Substitutions in a minibinder against a halobacterial SWIM-type domain

The target was a SWIM-type domain-containing protein from Halobacteria.

Target sequence: MSSESIQPDVEPRTVRAATEHMTVIEEAPALFSVTTQSGSEYTVDLREGVCSCHDYRNREPEGGCKHLRRTRMEVGQVDVETLTAELERTASELEMSAEQLEQKAQNFNEEASSLEAAIDRLQEVAR

Starting binder sequence: QSDRERLEELMREALRRLKRVDYKGKENILILFEIYFEKFGIEAVEEYFERVKALAAEMEARQ

Predicted complex (target, then binder):
């Protein structure tokens, strides 16, 4: 089993929209200013589903950039039950991945200890 | 007047009206003008401009 086969299947933009620090301020009807933790500022128009950020302009991702997704969350334009279920599933998948990585780390430590013991035995024989 | 020329005129008018908006905010508003033009055409730009005029008037009235 490898860490790559354990990778959770999540939409990163939804996770970022839900978890990143963003300040969303409505400047006019359906027109929002979104300021990120880094201090970058973008404008979102929820009426037309557009954003001034590079992700929207260059990729036009299905479901929107993280700024569009966050703004929809802030104004209540999301199905809360569906979003909550998605986030709970994502958290569970990440917890499972973390457990599997911890187990792999423990296995490596055990292997290193076994090698050290084998080295000690070989050195005793060579005496 | 071509649609491109009209777009540029409206963008300039928006900048004149948004005196209290900082450089970054003005940049974002201009980017939206370009997006509207590319995706929806000049009629959508005209409608967006009406929203910008309303925003500018509201900002002046609050001060």
């Amino acid at each position: 089993m490898s860490s790559e086969s354990i990778q959770p299947d999540v939409e990163p933009r939804t996770v970022r929209a839900a978890t990143e620090h963003m300040t969303v301020i409505e400047e006019a009807p359906a027109l929002f200013s979104v300021t990120t933790q880094s201090g970058s500022e973008y404008t979102v128009d929820l009426r037309e589903g557009v954003c001034s950020c590079h992700d929207y302009r260059n990729r036009e991702p299905e479901g929107g950039c993280k700024h569009l997704r966050r703004t929809r969350m802030e104004v209540g334009q999301v199905d809360v039950e569906t979003l909550t279920a998605e986030l709970e599933r994502t958290a569970s998948e990440l917890e499972m991945s973390a457990e599997q990585l911890e187990q792999k780390a423990q296995n490596f430590n055990e292997e290193a200890s076994s090698l050290e013991a084998a080295i000690d035995r070989l050195q005793e024989v060579a005496r | 007047q071509s649609d491109r020329e009209r777009l540029e005129e409206l963008m300039r008018e928006a900048l004149r009206r948004l005196k209290r908006v900082d450089y970054k905010g003005k940049e974002n508003i201009l980017i939206l003008f370009e997006i509207y033009f590319e995706k929806f055409g000049i009629e959508a730009v005209e409608e967006y401009f009406e929203r910008v005029k309303a925003l500018a008037a509201e900002m002046e009235a609050r001060q």

Every structure and every effect on binding described here was computed, not measured.

The first variant, E58→D in helix 3 of the binder, was expected to enhance affinity. Neither the glutamate nor the aspartate made a lasting contact with the target. The substitution kept the negative charge and shortened the side chain by one methylene group, and the contacts did not explain the gain. D58 was carried forward, making this variant the parent for the next comparison.

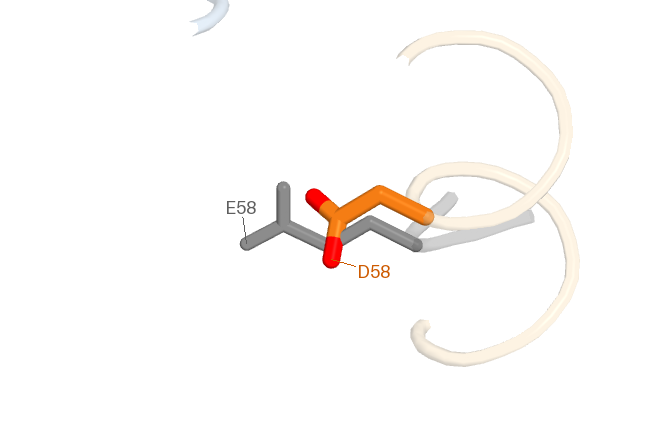
Binder E58→D, with the old side chain in gray and the new one in orange; target residues, blue in close-ups, are too distant to appear here. Each close-up shows one of several predicted models, with close polar atoms joined by dashes; the text goes by what most predictions agree on, which may be fewer bonds.

I35→L, in binder helix 2, made the design much less likely to bind, by the model. Isoleucine had rested against target V50 and Y56, whereas leucine lay against target Y56 and R57 and no longer reached V50. The two side chains have the same size but branch at different carbons, so the loss suggested that this patch was sensitive to shape. The parent kept I35.

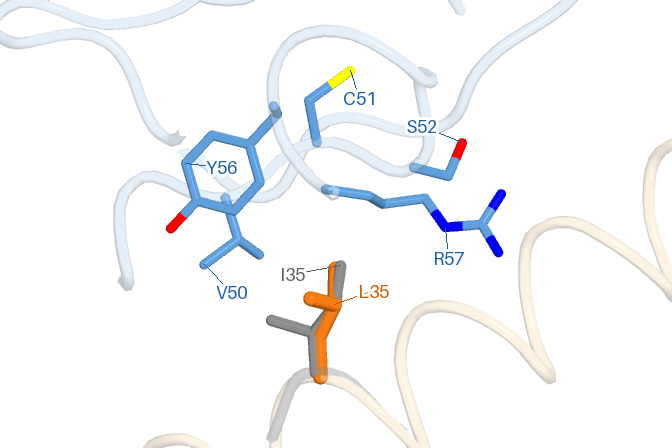
Binder I35→L beside target V50, C51, S52, Y56 and R57.

L32→Y, also in helix 2, was expected to reduce affinity sharply. Leucine had sat against target T43 and S52, and with tyrosine the binder could not be placed reliably on the target. A rigid ring with a polar tip may have been a poor fit for the space leucine filled. The substitution was dropped.

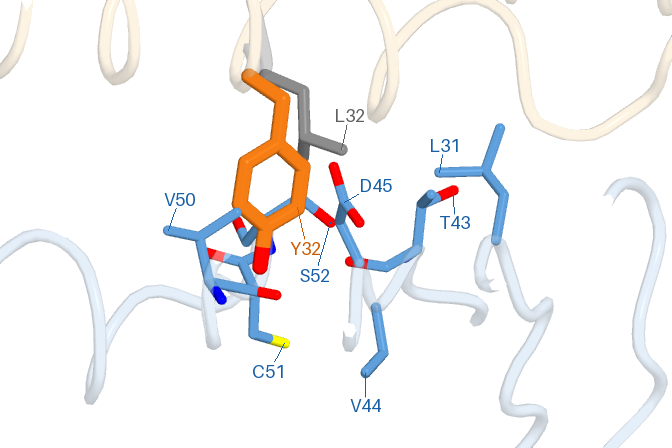
Binder L32→Y, overlaid on the parent's pose, with target L31, T43, D45, V50, C51 and S52.

With N28→Q in binder helix 2, predicted affinity fell steeply. Asparagine had formed hydrogen bonds to the backbone of target E41 and to target S52, while nestling against target Y42, T43 and S52. Glutamine kept the bond to S52 and touched E41 and Y42, but lost the backbone bond and the contact with T43. Elsewhere, binder I35 gained contact with target R57, and binder F40 with target V50. The extra methylene probably put the amide out of position for the backbone, which cannot adjust as freely as a side chain. N28 stayed.

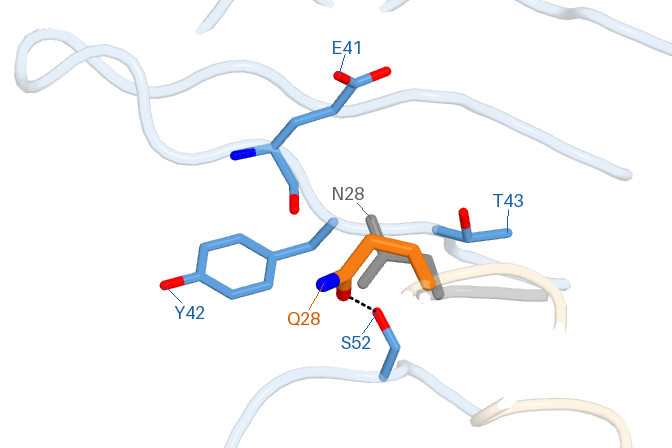
Binder N28→Q among target E41, Y42, T43 and S52.

The model found binding far less likely after K39→Y in binder helix 2. Lysine had formed a salt bridge with target E60, which a neutral tyrosine cannot replace, and the variant had no trustworthy bound arrangement. Loss of the charge pair was a plausible cause, though the bulk of the ring could also have mattered. The parent was unchanged.

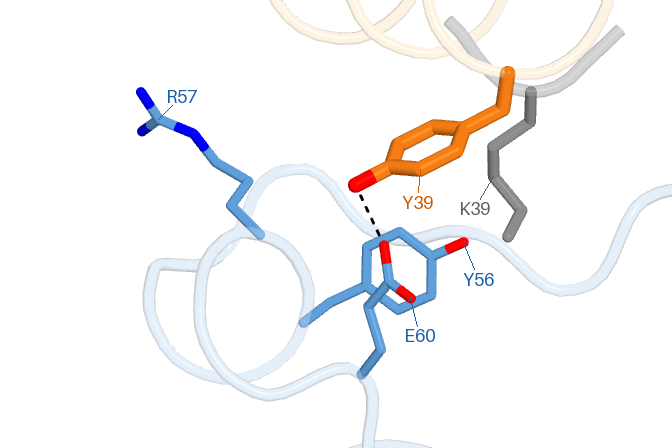
Binder K39→Y near target Y56, R57 and E60.

R51→H, in binder helix 3, was expected to enhance affinity. Arginine had formed a salt bridge with target D45, but it also lay against target R47, bringing like charges together. Histidine, smaller and mostly neutral, kept the contact with R47 without either the salt bridge or the repulsion. Binder Y23 also gained contact with target E27, binder K39 settled against target Y56, and binder D22 was no longer close to the similarly charged target E41. The gain may have owed as much to these shifts as to the local trade of charges. H51 joined D58 in the parent.

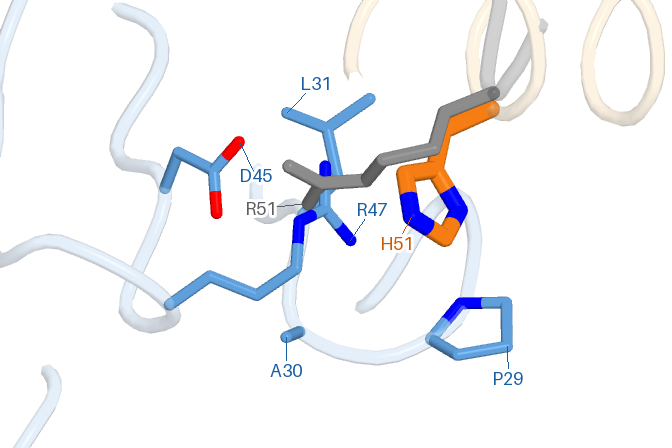
Binder R51→H with target P29, A30, L31, D45 and R47.

L32→W left the binder much less likely to bind, according to the model. In this parent, leucine fitted against target T43, V50, C51 and S52, while the tryptophan variant yielded no reliable complex. Together with the tyrosine result, this suggested that the site had too little room for a large aromatic side chain. L32 was retained.

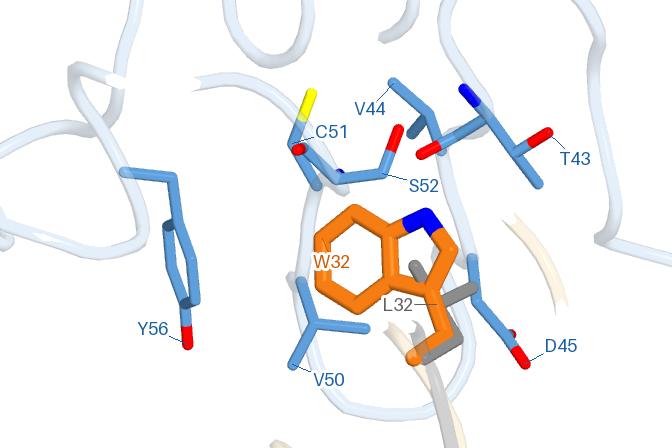
Binder L32→W, overlaid on the parent's pose, with target T43, D45, V50, C51, S52 and Y56.

L32→I was expected to reduce affinity greatly. Isoleucine touched the same target residues as leucine, namely T43, V50, C51 and S52, so the local contacts did not explain the loss. Farther away, binder Y23 lost target E27, binder L55 lost target A28, and binder D22 again came close to the negative charge of target E41. Branching next to the backbone may have altered how the helix sat. The variant was set aside.

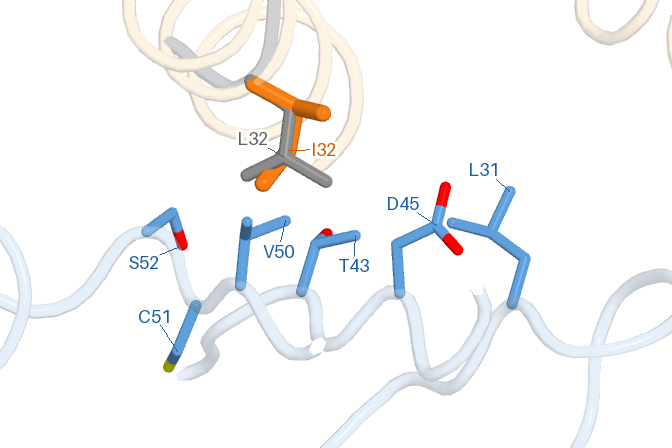
Binder L32→I against target L31, T43, D45, V50, C51 and S52.

D22→K, in the binder loop before helix 2, left predicted affinity about the same. Neither residue had a persistent target contact. Reversing the charge might have helped beside target E41, but in this parent the aspartate was already clear of that residue and the lysine formed no salt bridge with it. The parent kept D22.

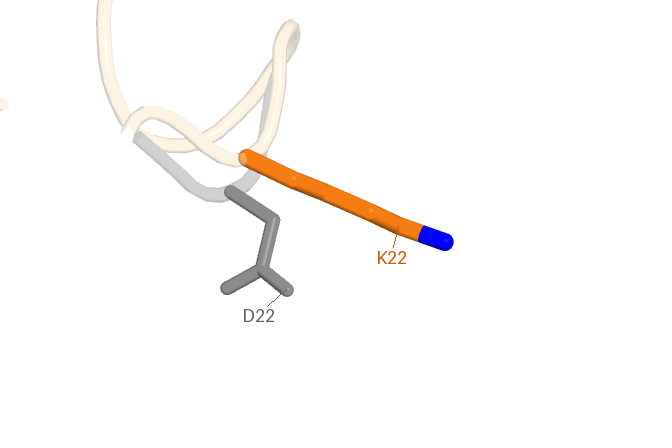
Binder D22→K, with no target residue near enough to be drawn.

N28→V in the binder was expected to reduce affinity by a wide margin. Valine has no polar side-chain group with which to reproduce the asparagine's hydrogen bonds to the target E41 backbone and target S52, and the model found no dependable placement for the variant. Taken with the glutamine result, this suggested that the position needed both hydrogen bonding and a particular reach. N28 was kept.

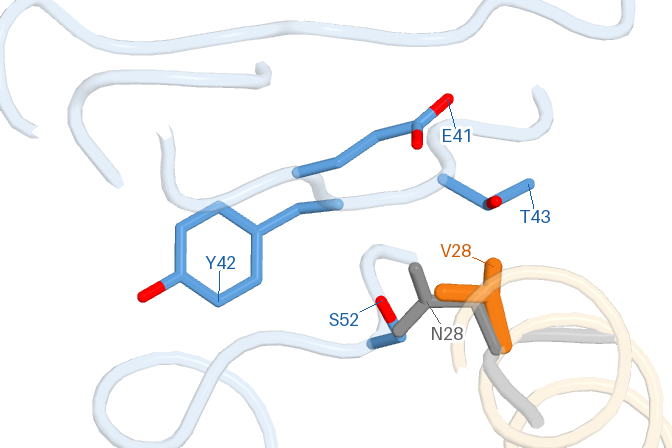
Binder N28→V, overlaid on the parent's pose, with target E41, Y42, T43 and S52.

After H51→Y in binder helix 3, the design was about as likely to bind as the parent, by the model. Tyrosine preserved the contact with target R47, reached target L31 and formed a hydrogen bond to the backbone of target P29. Meanwhile, packing was lost between binder L32 and target V50, binder Y36 and target D45, and binder K39 and target Y56. The local gains may have been offset by these losses along helix 2. H51 remained in the parent.

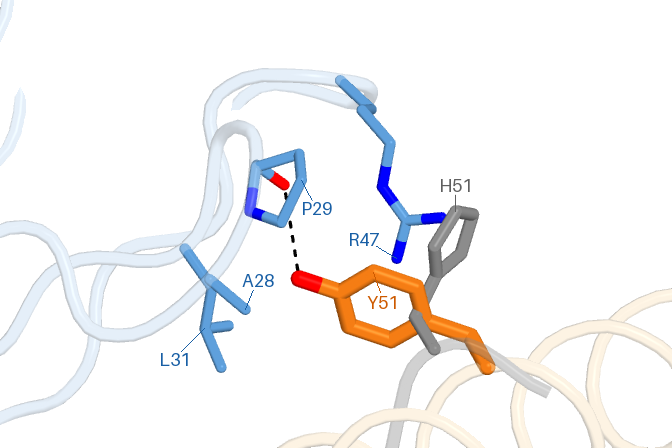
Binder H51→Y beside target A28, P29, L31 and R47.

K39→Y, now made in the parent carrying H51, was again expected to reduce affinity severely. Here the lysine both lay along target Y56 and paired with target E60, and the tyrosine variant could not be positioned with confidence. Lysine appeared to suit the site because it offers a flexible hydrocarbon stem to the ring and a positive tip to the carboxylate. K39 was kept.

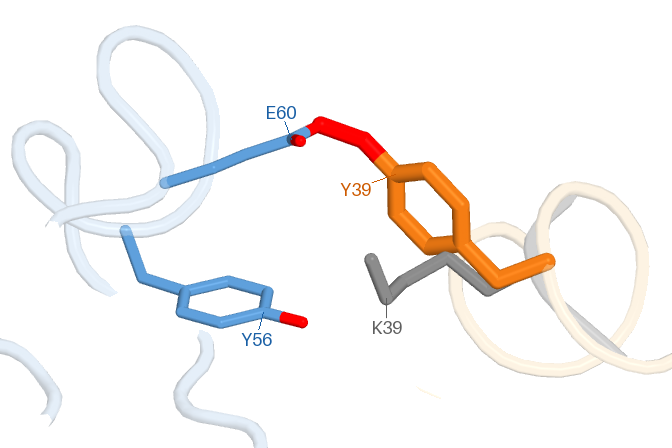
Binder K39→Y next to target Y56 and E60.

I35→F/K39→L/Y48→M, spanning binder helices 2 and 3, made binding far less likely in the model. In the parent, I35 met target V50, Y56 and R57, K39 engaged target Y56 and E60, and Y48 only grazed target D45 and R47. The variant's position on the target was too uncertain to assign new contacts. Crowding by phenylalanine and removal of the lysine's charge were both plausible causes, but the effects could not be separated. None of the substitutions was carried forward.

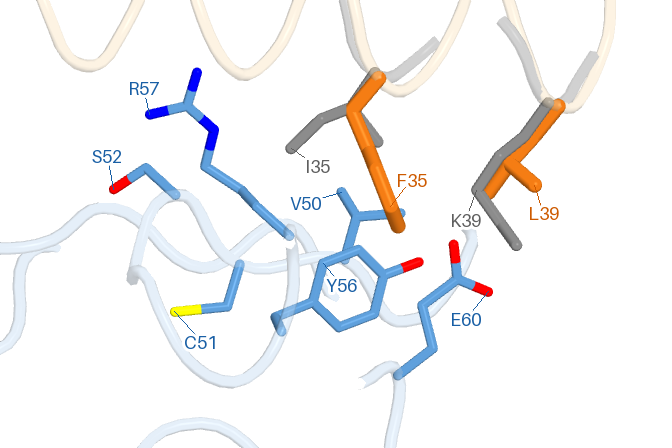
Binder I35→F/K39→L, overlaid on the parent's pose, with target V50, C51, S52, Y56, R57 and E60.

Y23→N/F40→R/H51→Y was expected to reduce affinity substantially. In the binder loop, asparagine lost the tyrosine's contact with target E27. In helix 2, arginine replaced the phenylalanine's packing against target E48 with a salt bridge, and in helix 3, tyrosine lost the histidine's contact with target R47 and found no lasting partner. Binder K24 gained a hydrogen bond to the backbone of target G39, but binder D22 approached the like charge of target E41, and binder L32, K39 and L55 lost target V50, Y56 and A28, respectively. Since H51→Y alone had been neutral, the cost probably came from the other substitutions or from the combination. The parent stayed as it was.

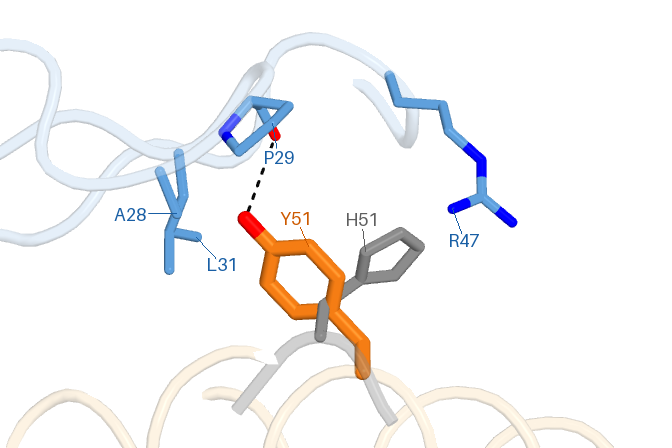
Binder H51→Y, as part of the triple variant, with target A28, P29, L31 and R47.

Predicted affinity dropped heavily with I35→M in the binder. Methionine reached target V50, Y56 and R57 just as isoleucine had, but packing was lost between binder K24 and target E41, binder L32 and target V50, and binder K39 and target Y56. Like leucine, methionine lacks a branch next to the backbone, so isoleucine's compact shape may have helped to seat the helix. I35 was retained.

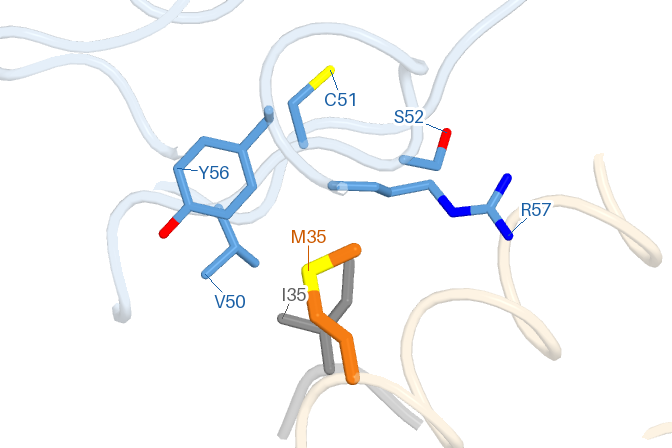
Binder I35→M beside target V50, C51, S52, Y56 and R57.

With K24→H/K39→H/F40→I, the binder was much less likely to bind, by the model. Loop residue K24 had rested against target E41 and formed a salt bridge with it, K39 had engaged target Y56 and E60, and F40 had lain against target E48. No reliable complex emerged for the variant. Mostly neutral histidines would be poor replacements in both salt bridges, although no single substitution could be blamed. All three were discarded.

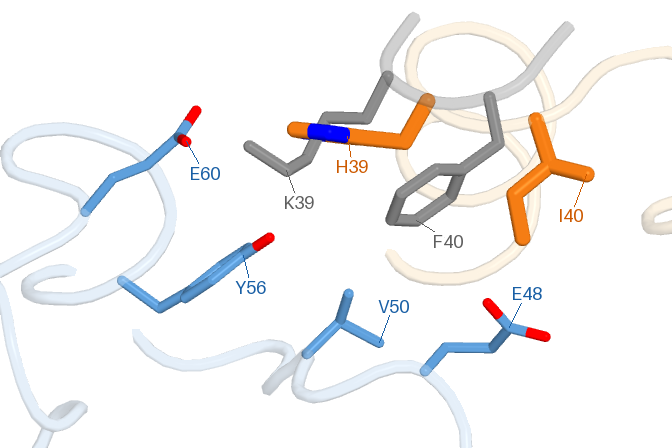
Binder K39→H/F40→I near target E48, V50, Y56 and E60.

K24→R/Y48→F/H51→R was expected to enhance affinity. In the binder loop, arginine kept the salt bridge with target E41, though not the lysine's packing against it. In helix 3, F48 remained marginal, brushing target L31 and D45 where tyrosine had brushed D45 and R47. The restored R51 paired with target D45 and formed a hydrogen bond to the backbone of target P29, while again lying against the like charge of target R47. Binder L32 lost contact with target V50. The polar contacts of R51 may have helped, but histidine had been preferred there in an earlier parent, so any benefit probably depended on the accompanying substitutions. All three were carried forward, with none individually credited.

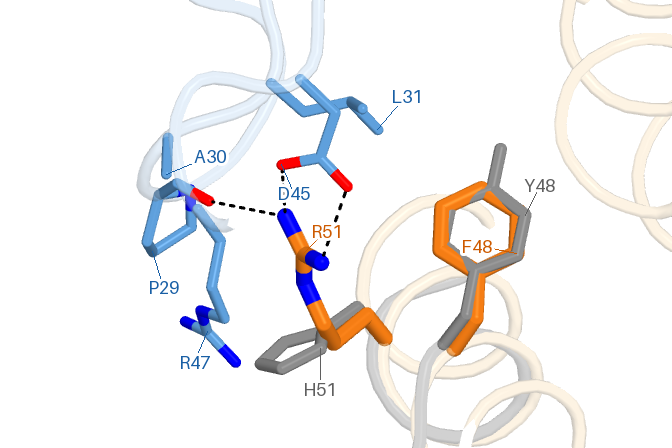
Binder Y48→F/H51→R with target P29, A30, L31, D45 and R47.

This last variant was the best overall, with a confidently modelled interface, and was predicted to be far more likely to bind than the starting design. Because position 51 had returned to arginine, it differed from the start only by K24→R/Y48→F/E58→D.

Final binder sequence: QSDRERLEELMREALRRLKRVDYRGKENILILFEIYFEKFGIEAVEEFFERVKALAADMEARQ

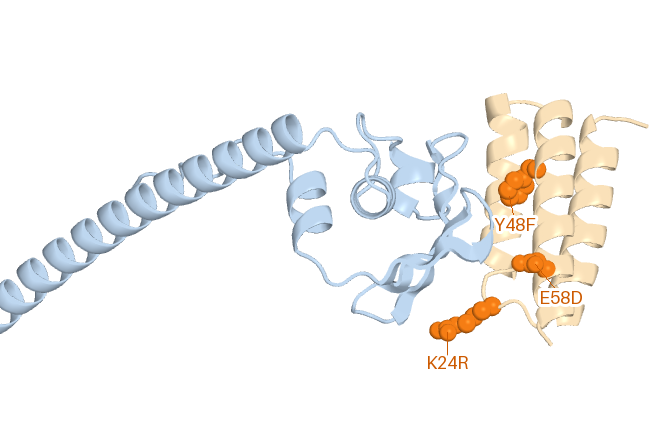
The whole final complex, with the target in pale blue, the binder in pale orange and the side chains that differ from the start as orange spheres.

The predictions favored an interface carried by binder helix 2. They preferred a short amide at N28, bonding to the target E41 backbone and target S52, leucine at 32 against target T43, C51 and S52, and isoleucine at 35 against target V50 and Y56. At 39 they preferred a long, positive side chain that could lie along target Y56 and pair with target E60. Binder I31 against target S52 and R57, Y36 bonded to target D45, and F40 against target E48 and V50 completed this face, although I31 and Y36 were never varied and F40 changed only in combinations.

Around that helix, the predictions allowed more freedom. Either lysine or arginine at binder position 24 paired with target E41, position 51 accepted arginine, histidine or tyrosine depending on context, and binder Y23 and L55 covered target E27. What the predictions disfavored was lengthening or removing the amide at binder position 28, placing large rings at 32, replacing the lysine at 39 with an uncharged residue, and making even conservative hydrophobic swaps at 32 or 35.